Mutating a minibinder against a Natranaerovirga protein-tyrosine phosphatase

The binder covers a patch of the phosphatase where several loops meet short stretches of helix, a surface that mixes aromatic and aliphatic side chains with polar and charged ones. The binder has 89 residues and lies across this patch mainly with two helices. All structures and binding changes here are computed, and none has been confirmed by measurement.

The target sequence is: MSRKVKKIIFVCTGNTCRSPMAEVIGKNILNHPIEIISRGIFVSYSSGANEKAIAITNKNNLSLEQHQAKPFDINEVENNTLILTMTDGHKLMLLKQYSILNNNVYTLNEFVGEKGIIEDPFGQSIKAYELTFNQLNELISKLNNKIEWEDNE

The starting binder is: MSRRSSRSRRRRFEERAEILRRRMARYLAIYADSDDEESDRLFLEFFDEAVRDFARKVRGPYDEEFYQRLRRFVFRLFREAKERRRRRR

Co-folded model of the target and the binder:
Amino acid sequence: MSRKVKKIIFVCTGNTCRSPMAEVIGKNILNHPIEIISRGIFVSYSSGANEKAIAITNKNNLSLEQHQAKPFDINEVENNTLILTMTDGHKLMLLKQYSILNNNVYTLNEFVGEKGIIEDPFGQSIKAYELTFNQLNELISKLNNKIEWEDNE
Amino acid sequence: MSRRSSRSRRRRFEERAEILRRRMARYLAIYADSDDEESDRLFLEFFDEAVRDFARKVRGPYDEEFYQRLRRFVFRLFREAKERRRRRR
């Protein structure tokens, strides 16, 4: 039984590249006014988003310039929260730490019925970040067809 | 480069490596208890991403040599943790 979704948390390792891009893409293209945030499993120090992620989002008329990396916090999870990770490793790490999340956590790819993962573009060219952005945009656009949204009823 | 400058760089590396070790301790424990090759592969991929994020944040501009040193340090810790668990069986 799927639950109506009221909140989405995109998760990657550091919350500086993939999950911040997913957050701003989701806010731009999903059809419902729901809470969309992003977090990192291992956030060693506070920081902004990666410079290349900022550049790519700017090129696409989105902004990460005010983003601050924040660690995943189990207290931000509710029954109607959907957690979407970038890789199977992220999913496994969350479930090993918090087995109660078994029905909340999916990789983004598996949730929309696709194979693969969203690889870390860190250390690669601006082109790699652009390809990651485009990949995220395509996958997130499919969320509209996979989710029952919590509304103002 | 001066001998003093070299010694100072070593001390900074060791301090940062120790911070990383402490922050990864719970993940080390989870990894050490794993008996599954696919899970181990996924853990190591996550750890590599974590080392990259840490290296960037403590060094600033990207530094491949620093990242590789830190990666070798962390992966040695993971191998040692697995070996200790095996011996306790």

Each mutant is compared with the parent sequence, meaning the best design so far. Residues belong to the binder unless marked as the target's.

Phe13 to Ala with Lys57 to Arg is predicted to loosen the binder's hold. Position 13, in the first helix, makes no lasting contact either way. Arg57, in the second, keeps lysine's contact and backbone hydrogen bond with target Tyr45 and adds a bond to target Ser47. Phe54 loses that tyrosine, but the contacts give no clear explanation.

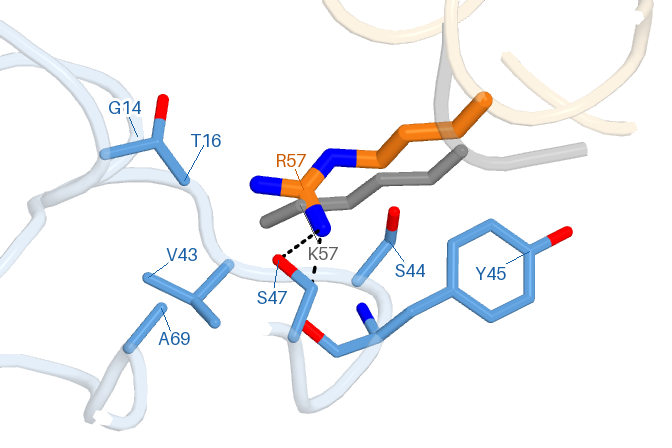
Lys57 to Arg near target Tyr45 and Ser47, with the old side chain gray, the new one orange and target residues blue. Here and below, any dashes link polar atoms that lie close in one sampled model; the text goes by what most predictions agree on, which may be fewer bonds.

For Ala50 to Gln with Arg52 to Tyr, predicted binding falls sharply. In the parent's second helix, Ala50 sits against target Phe42 and Arg52 against target Phe122. The mutant cannot be placed reliably, so its contacts are unknown, though a polar amide may be unwelcome beside target Phe42.

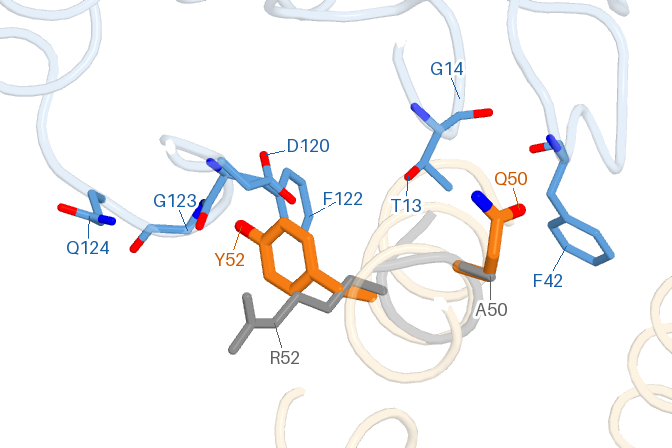
Ala50 to Gln and Arg52 to Tyr, overlaid on the parent's pose, near target Phe42 and Phe122.

A binder with Leu42 to Val, Phe54 to Ile and Lys57 to Arg should bind far less avidly. Leu42 normally meets target Asp88, Gly89 and Leu92, while Phe54 and Lys57 share target Tyr45. No dependable arrangement emerges, and the three second-helix mutations cannot be separated.

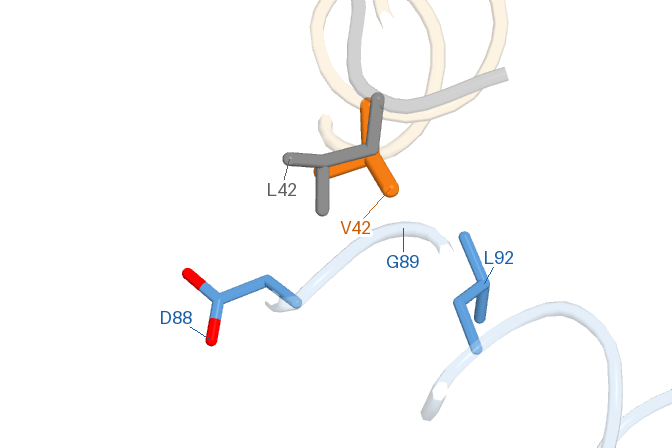
Leu42 to Val beside target Asp88, Gly89 and Leu92.

Arg23 to Glu with Leu42 to Gly leaves the modelled hold looser. Arg23 reaches from the first helix to target Phe42, Ser44 and Tyr45, hydrogen bonding to the serine's backbone. The shorter glutamate keeps only target Phe42. Gly42 just grazes target Gly89 and Leu92, and may also destabilize its helix.

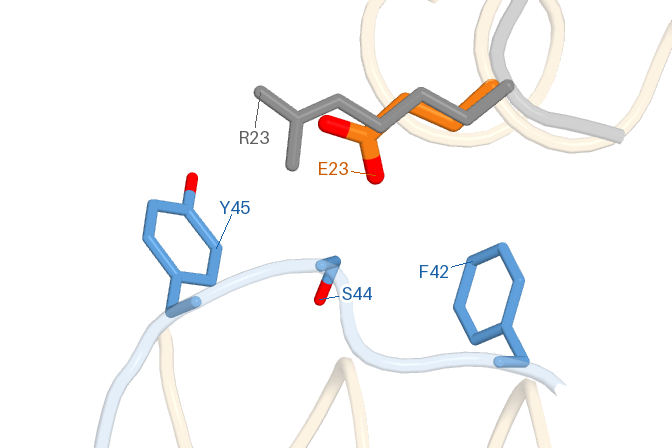
Arg23 to Glu near target Phe42, Ser44 and Tyr45.

With Phe46 to Leu and Asp53 to Glu, predicted binding goes up. Leu46, in the second helix, gives up target Phe42 but retains target Thr13, Ile41 and Met93. Asp53 only brushed the surface, whereas glutamate, one methylene longer, meets target Gly14 and hydrogen bonds to target Thr16. Extra reach may help, as may leucine's fit. Both mutations enter the parent sequence.

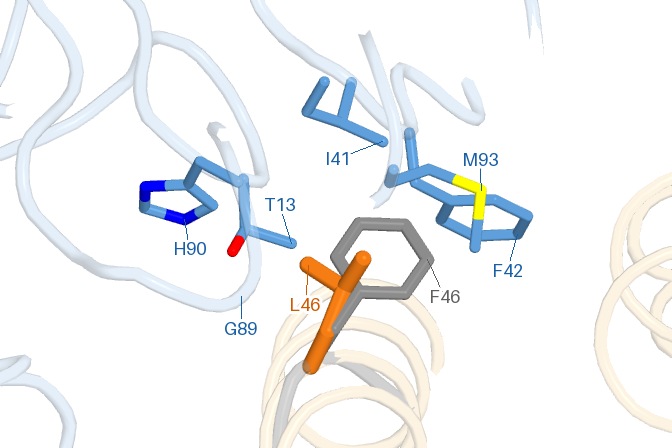
Phe46 to Leu among target Thr13, Ile41, Phe42 and Met93.

The mutant with Leu42 to Val, Phe47 to Leu and Phe54 to Asp is expected to bind much less avidly. Val42 trades target Asp88 for target Gly89 and Met93, and position 47 shifts from target Met93 to Phe42. Asp54 hydrogen bonds to target Ser44, where the ring rested, while Arg23 loses its bond to that serine's backbone. A new polar contact may be poor payment for two aromatic rings.

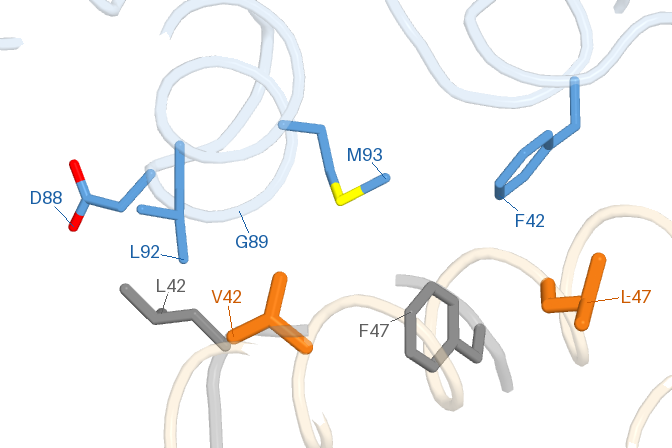
Leu42 to Val and Phe47 to Leu near target Phe42, Leu92 and Met93.

Phe47 to Tyr with Ala50 to Thr greatly loosens the predicted hold. Tyr47 keeps target Met93 and gains target Phe42, which Thr50 touches as alanine did. No contact is lost, but each mutation brings a hydroxyl toward nonpolar side chains, where shedding water could be costly.

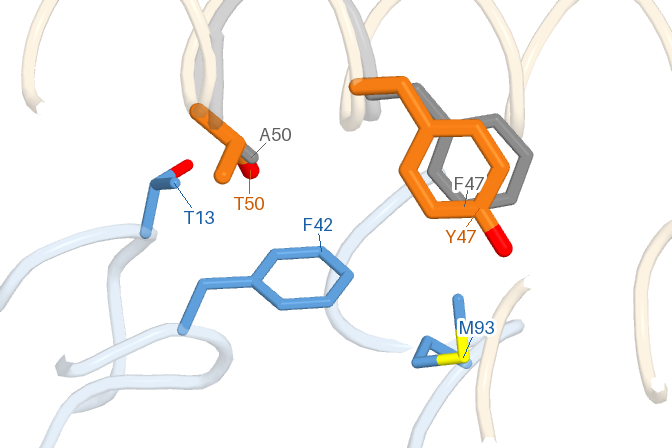
Phe47 to Tyr and Ala50 to Thr near target Phe42 and Met93.

Ile19 to Met, Leu42 to Phe and Phe43 to Leu together send computed binding steeply down. Position 19 stays at the fringe of target Tyr45, and Phe42 inherits leucine's partners. Phe43 spanned target Leu92, Met93 and Lys96, but Leu43 reaches only the first, so lost coverage of that target helix is a plausible cause.

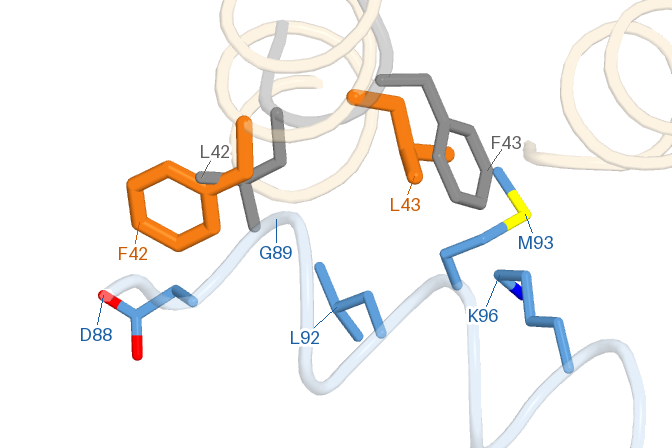
Leu42 to Phe and Phe43 to Leu near target Asp88, Leu92, Met93 and Lys96.

With Ile30 to Tyr and Glu53 to Leu, the binder should bind less avidly. Tyr30, in the first helix, meets target Met93, Lys96 and Gln97 just as isoleucine did. Leu53 touches target Thr13 but loses target Gly14 and the hydrogen bond to target Thr16. This loop may prefer a polar partner.

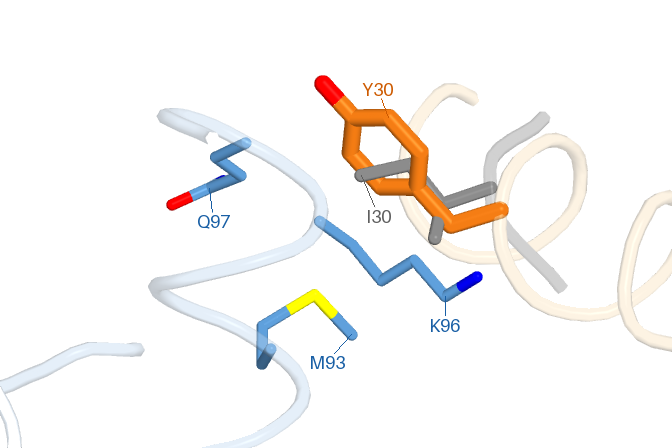
Ile30 to Tyr beside target Met93, Lys96 and Gln97.

Leu42 to Phe, Glu49 to Asp and Phe54 to Arg leave the predicted hold far looser, with no trustworthy placement. The parent's Glu49 hydrogen bonds to target Thr13 and forms a salt bridge with target Arg18. Aspartate may fall short of these, although the bulkier position 42 or the lost ring at 54 could equally be responsible.

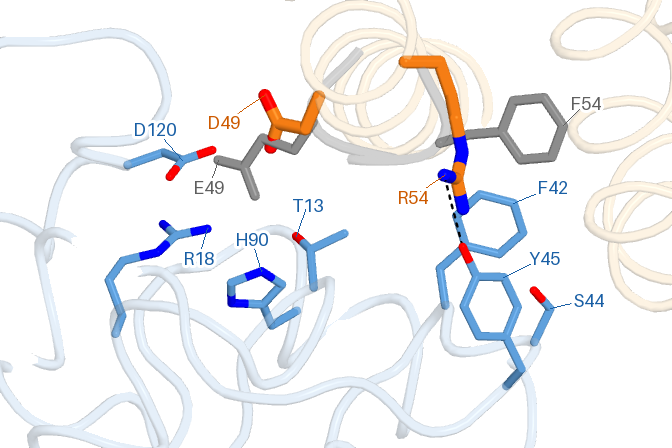
Glu49 to Asp and Phe54 to Arg near target Thr13, Arg18 and Ser44.

For Arg23 to Asn, Arg26 to His and Phe43 to Tyr, the predicted direction is downward. Asn23 hydrogen bonds to target Ser44 but no longer covers target Phe42, which Leu20 also loses. His26 settles against target Gln97, previously only skimmed, while Tyr43 keeps target Leu92 and Met93 but loses target Lys96. The nonpolar losses may outweigh the gains.

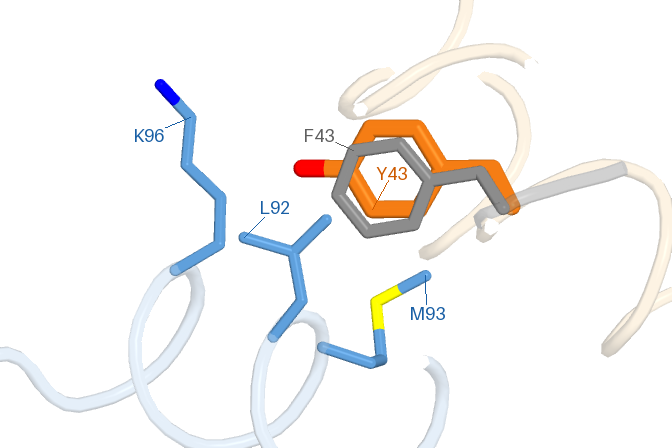
Phe43 to Tyr beside target Leu92, Met93 and Lys96.

The binder with Ser39 to Glu, Ala50 to Ile and Lys57 to Ser should bind more avidly. Ser39, in the second helix, hardly reached target Leu92; glutamate lies against it and forms a salt bridge with target Lys96. Ile50 offers target Phe42 more hydrocarbon than alanine did. Ser57 keeps target Tyr45 without lysine's bond to target Ser47. The charge pair and larger nonpolar side chain are likely contributors, though neither is isolated. All three join the parent sequence.

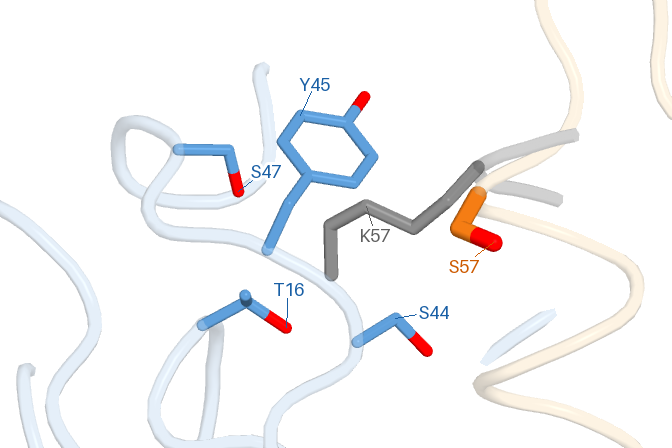
Lys57 to Ser near target Tyr45 and Ser47.

Ile50 to Arg with Phe54 to Leu makes the modelled hold much looser. Arg50 still meets target Phe42 and adds a hydrogen bond to target Ser44. Leu54, however, loses steady contact, and Leu20 and Arg23 also leave target Phe42 as other residues move onto it. Placing a charge there while removing the neighboring ring probably disturbs the nonpolar cluster.

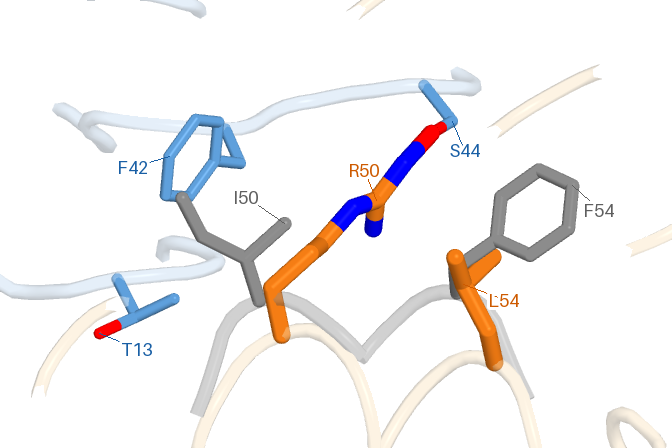
Ile50 to Arg and Phe54 to Leu near target Phe42 and Ser44.

With Arg26 to Lys and Leu42 to Asn, predicted binding stays about level. Lys26 turns a glancing contact with target Gln97 into a hydrogen bond, while Asn42 keeps target Asp88 and loses target Leu92. The effects may cancel or both be small, and the parent sequence stands.

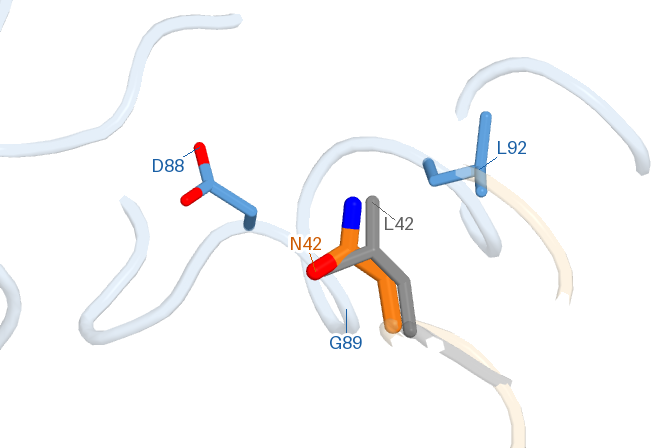
Leu42 to Asn beside target Asp88, Gly89 and Leu92.

Glu53 to Arg with Arg56 to Lys should bind about as avidly as the parent sequence. Glu53 sits near the like charge of target Asp120. Arg53 forms a salt bridge with it but approaches the positive target Arg18, apparently exchanging one repulsion for another. Lys56 keeps target Phe122 and loses arginine's hydrogen bond to target Thr16. Neither mutation is retained.

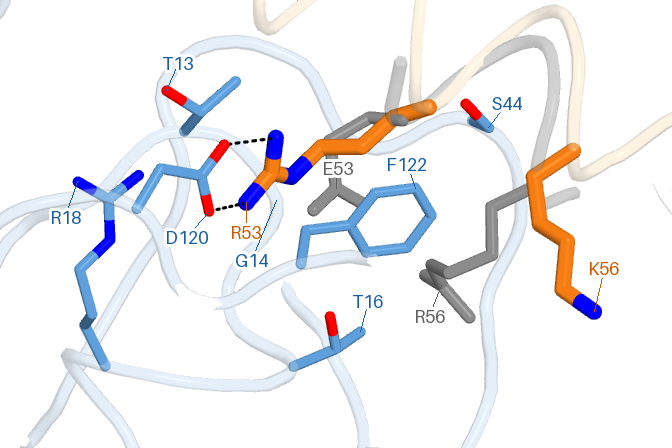
Glu53 to Arg and Arg56 to Lys near target Thr16, Arg18, Asp120 and Phe122.

The best design overall carries Ser39 to Glu, Phe46 to Leu, Ala50 to Ile, Asp53 to Glu and Lys57 to Ser. It is predicted to bind better than the start, with a confidently modelled interface.

Its sequence is: MSRRSSRSRRRRFEERAEILRRRMARYLAIYADSDDEEEDRLFLELFDEIVREFARSVRGPYDEEFYQRLRRFVFRLFREAKERRRRRR

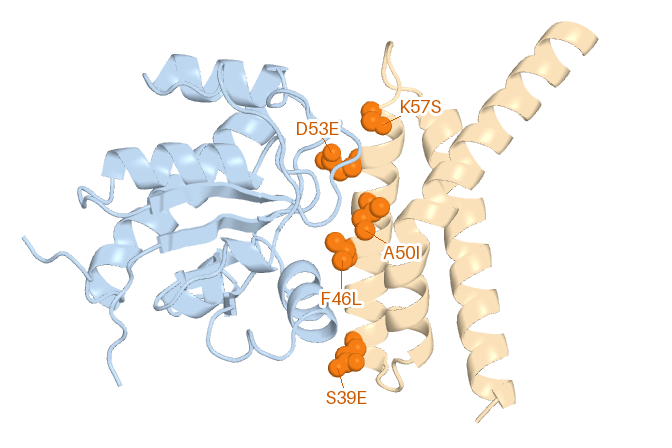
The final complex, with the target pale blue, the binder pale orange and side chains that differ from the start as orange spheres.

Because mutations always came in groups, individual preferences are inferences. The predictions favor nonpolar cover over target Ile41, Phe42, Leu92 and Met93: leucine at 46, isoleucine at 50 and phenylalanine at 43, 47 and 54, supported by Leu20, Tyr27 and Ile30. Around this center they favor long polar side chains, with Arg23 reaching the target backbone, Glu39 pairing with target Lys96 and Glu49 pairing with target Arg18. Position 53 appears to accept a long side chain of either charge, while Arg52, Arg56 and Tyr62 flank target Phe122. Positions 26, 42 and 57 allow some variation.

The predictions argue against polar or charged side chains at 50, shortening Arg23, and replacing any of the three phenylalanines, even with tyrosine at 43 or 47. An added hydrogen bond at the edge is not, in these models, a dependable substitute for a well-covered nonpolar center.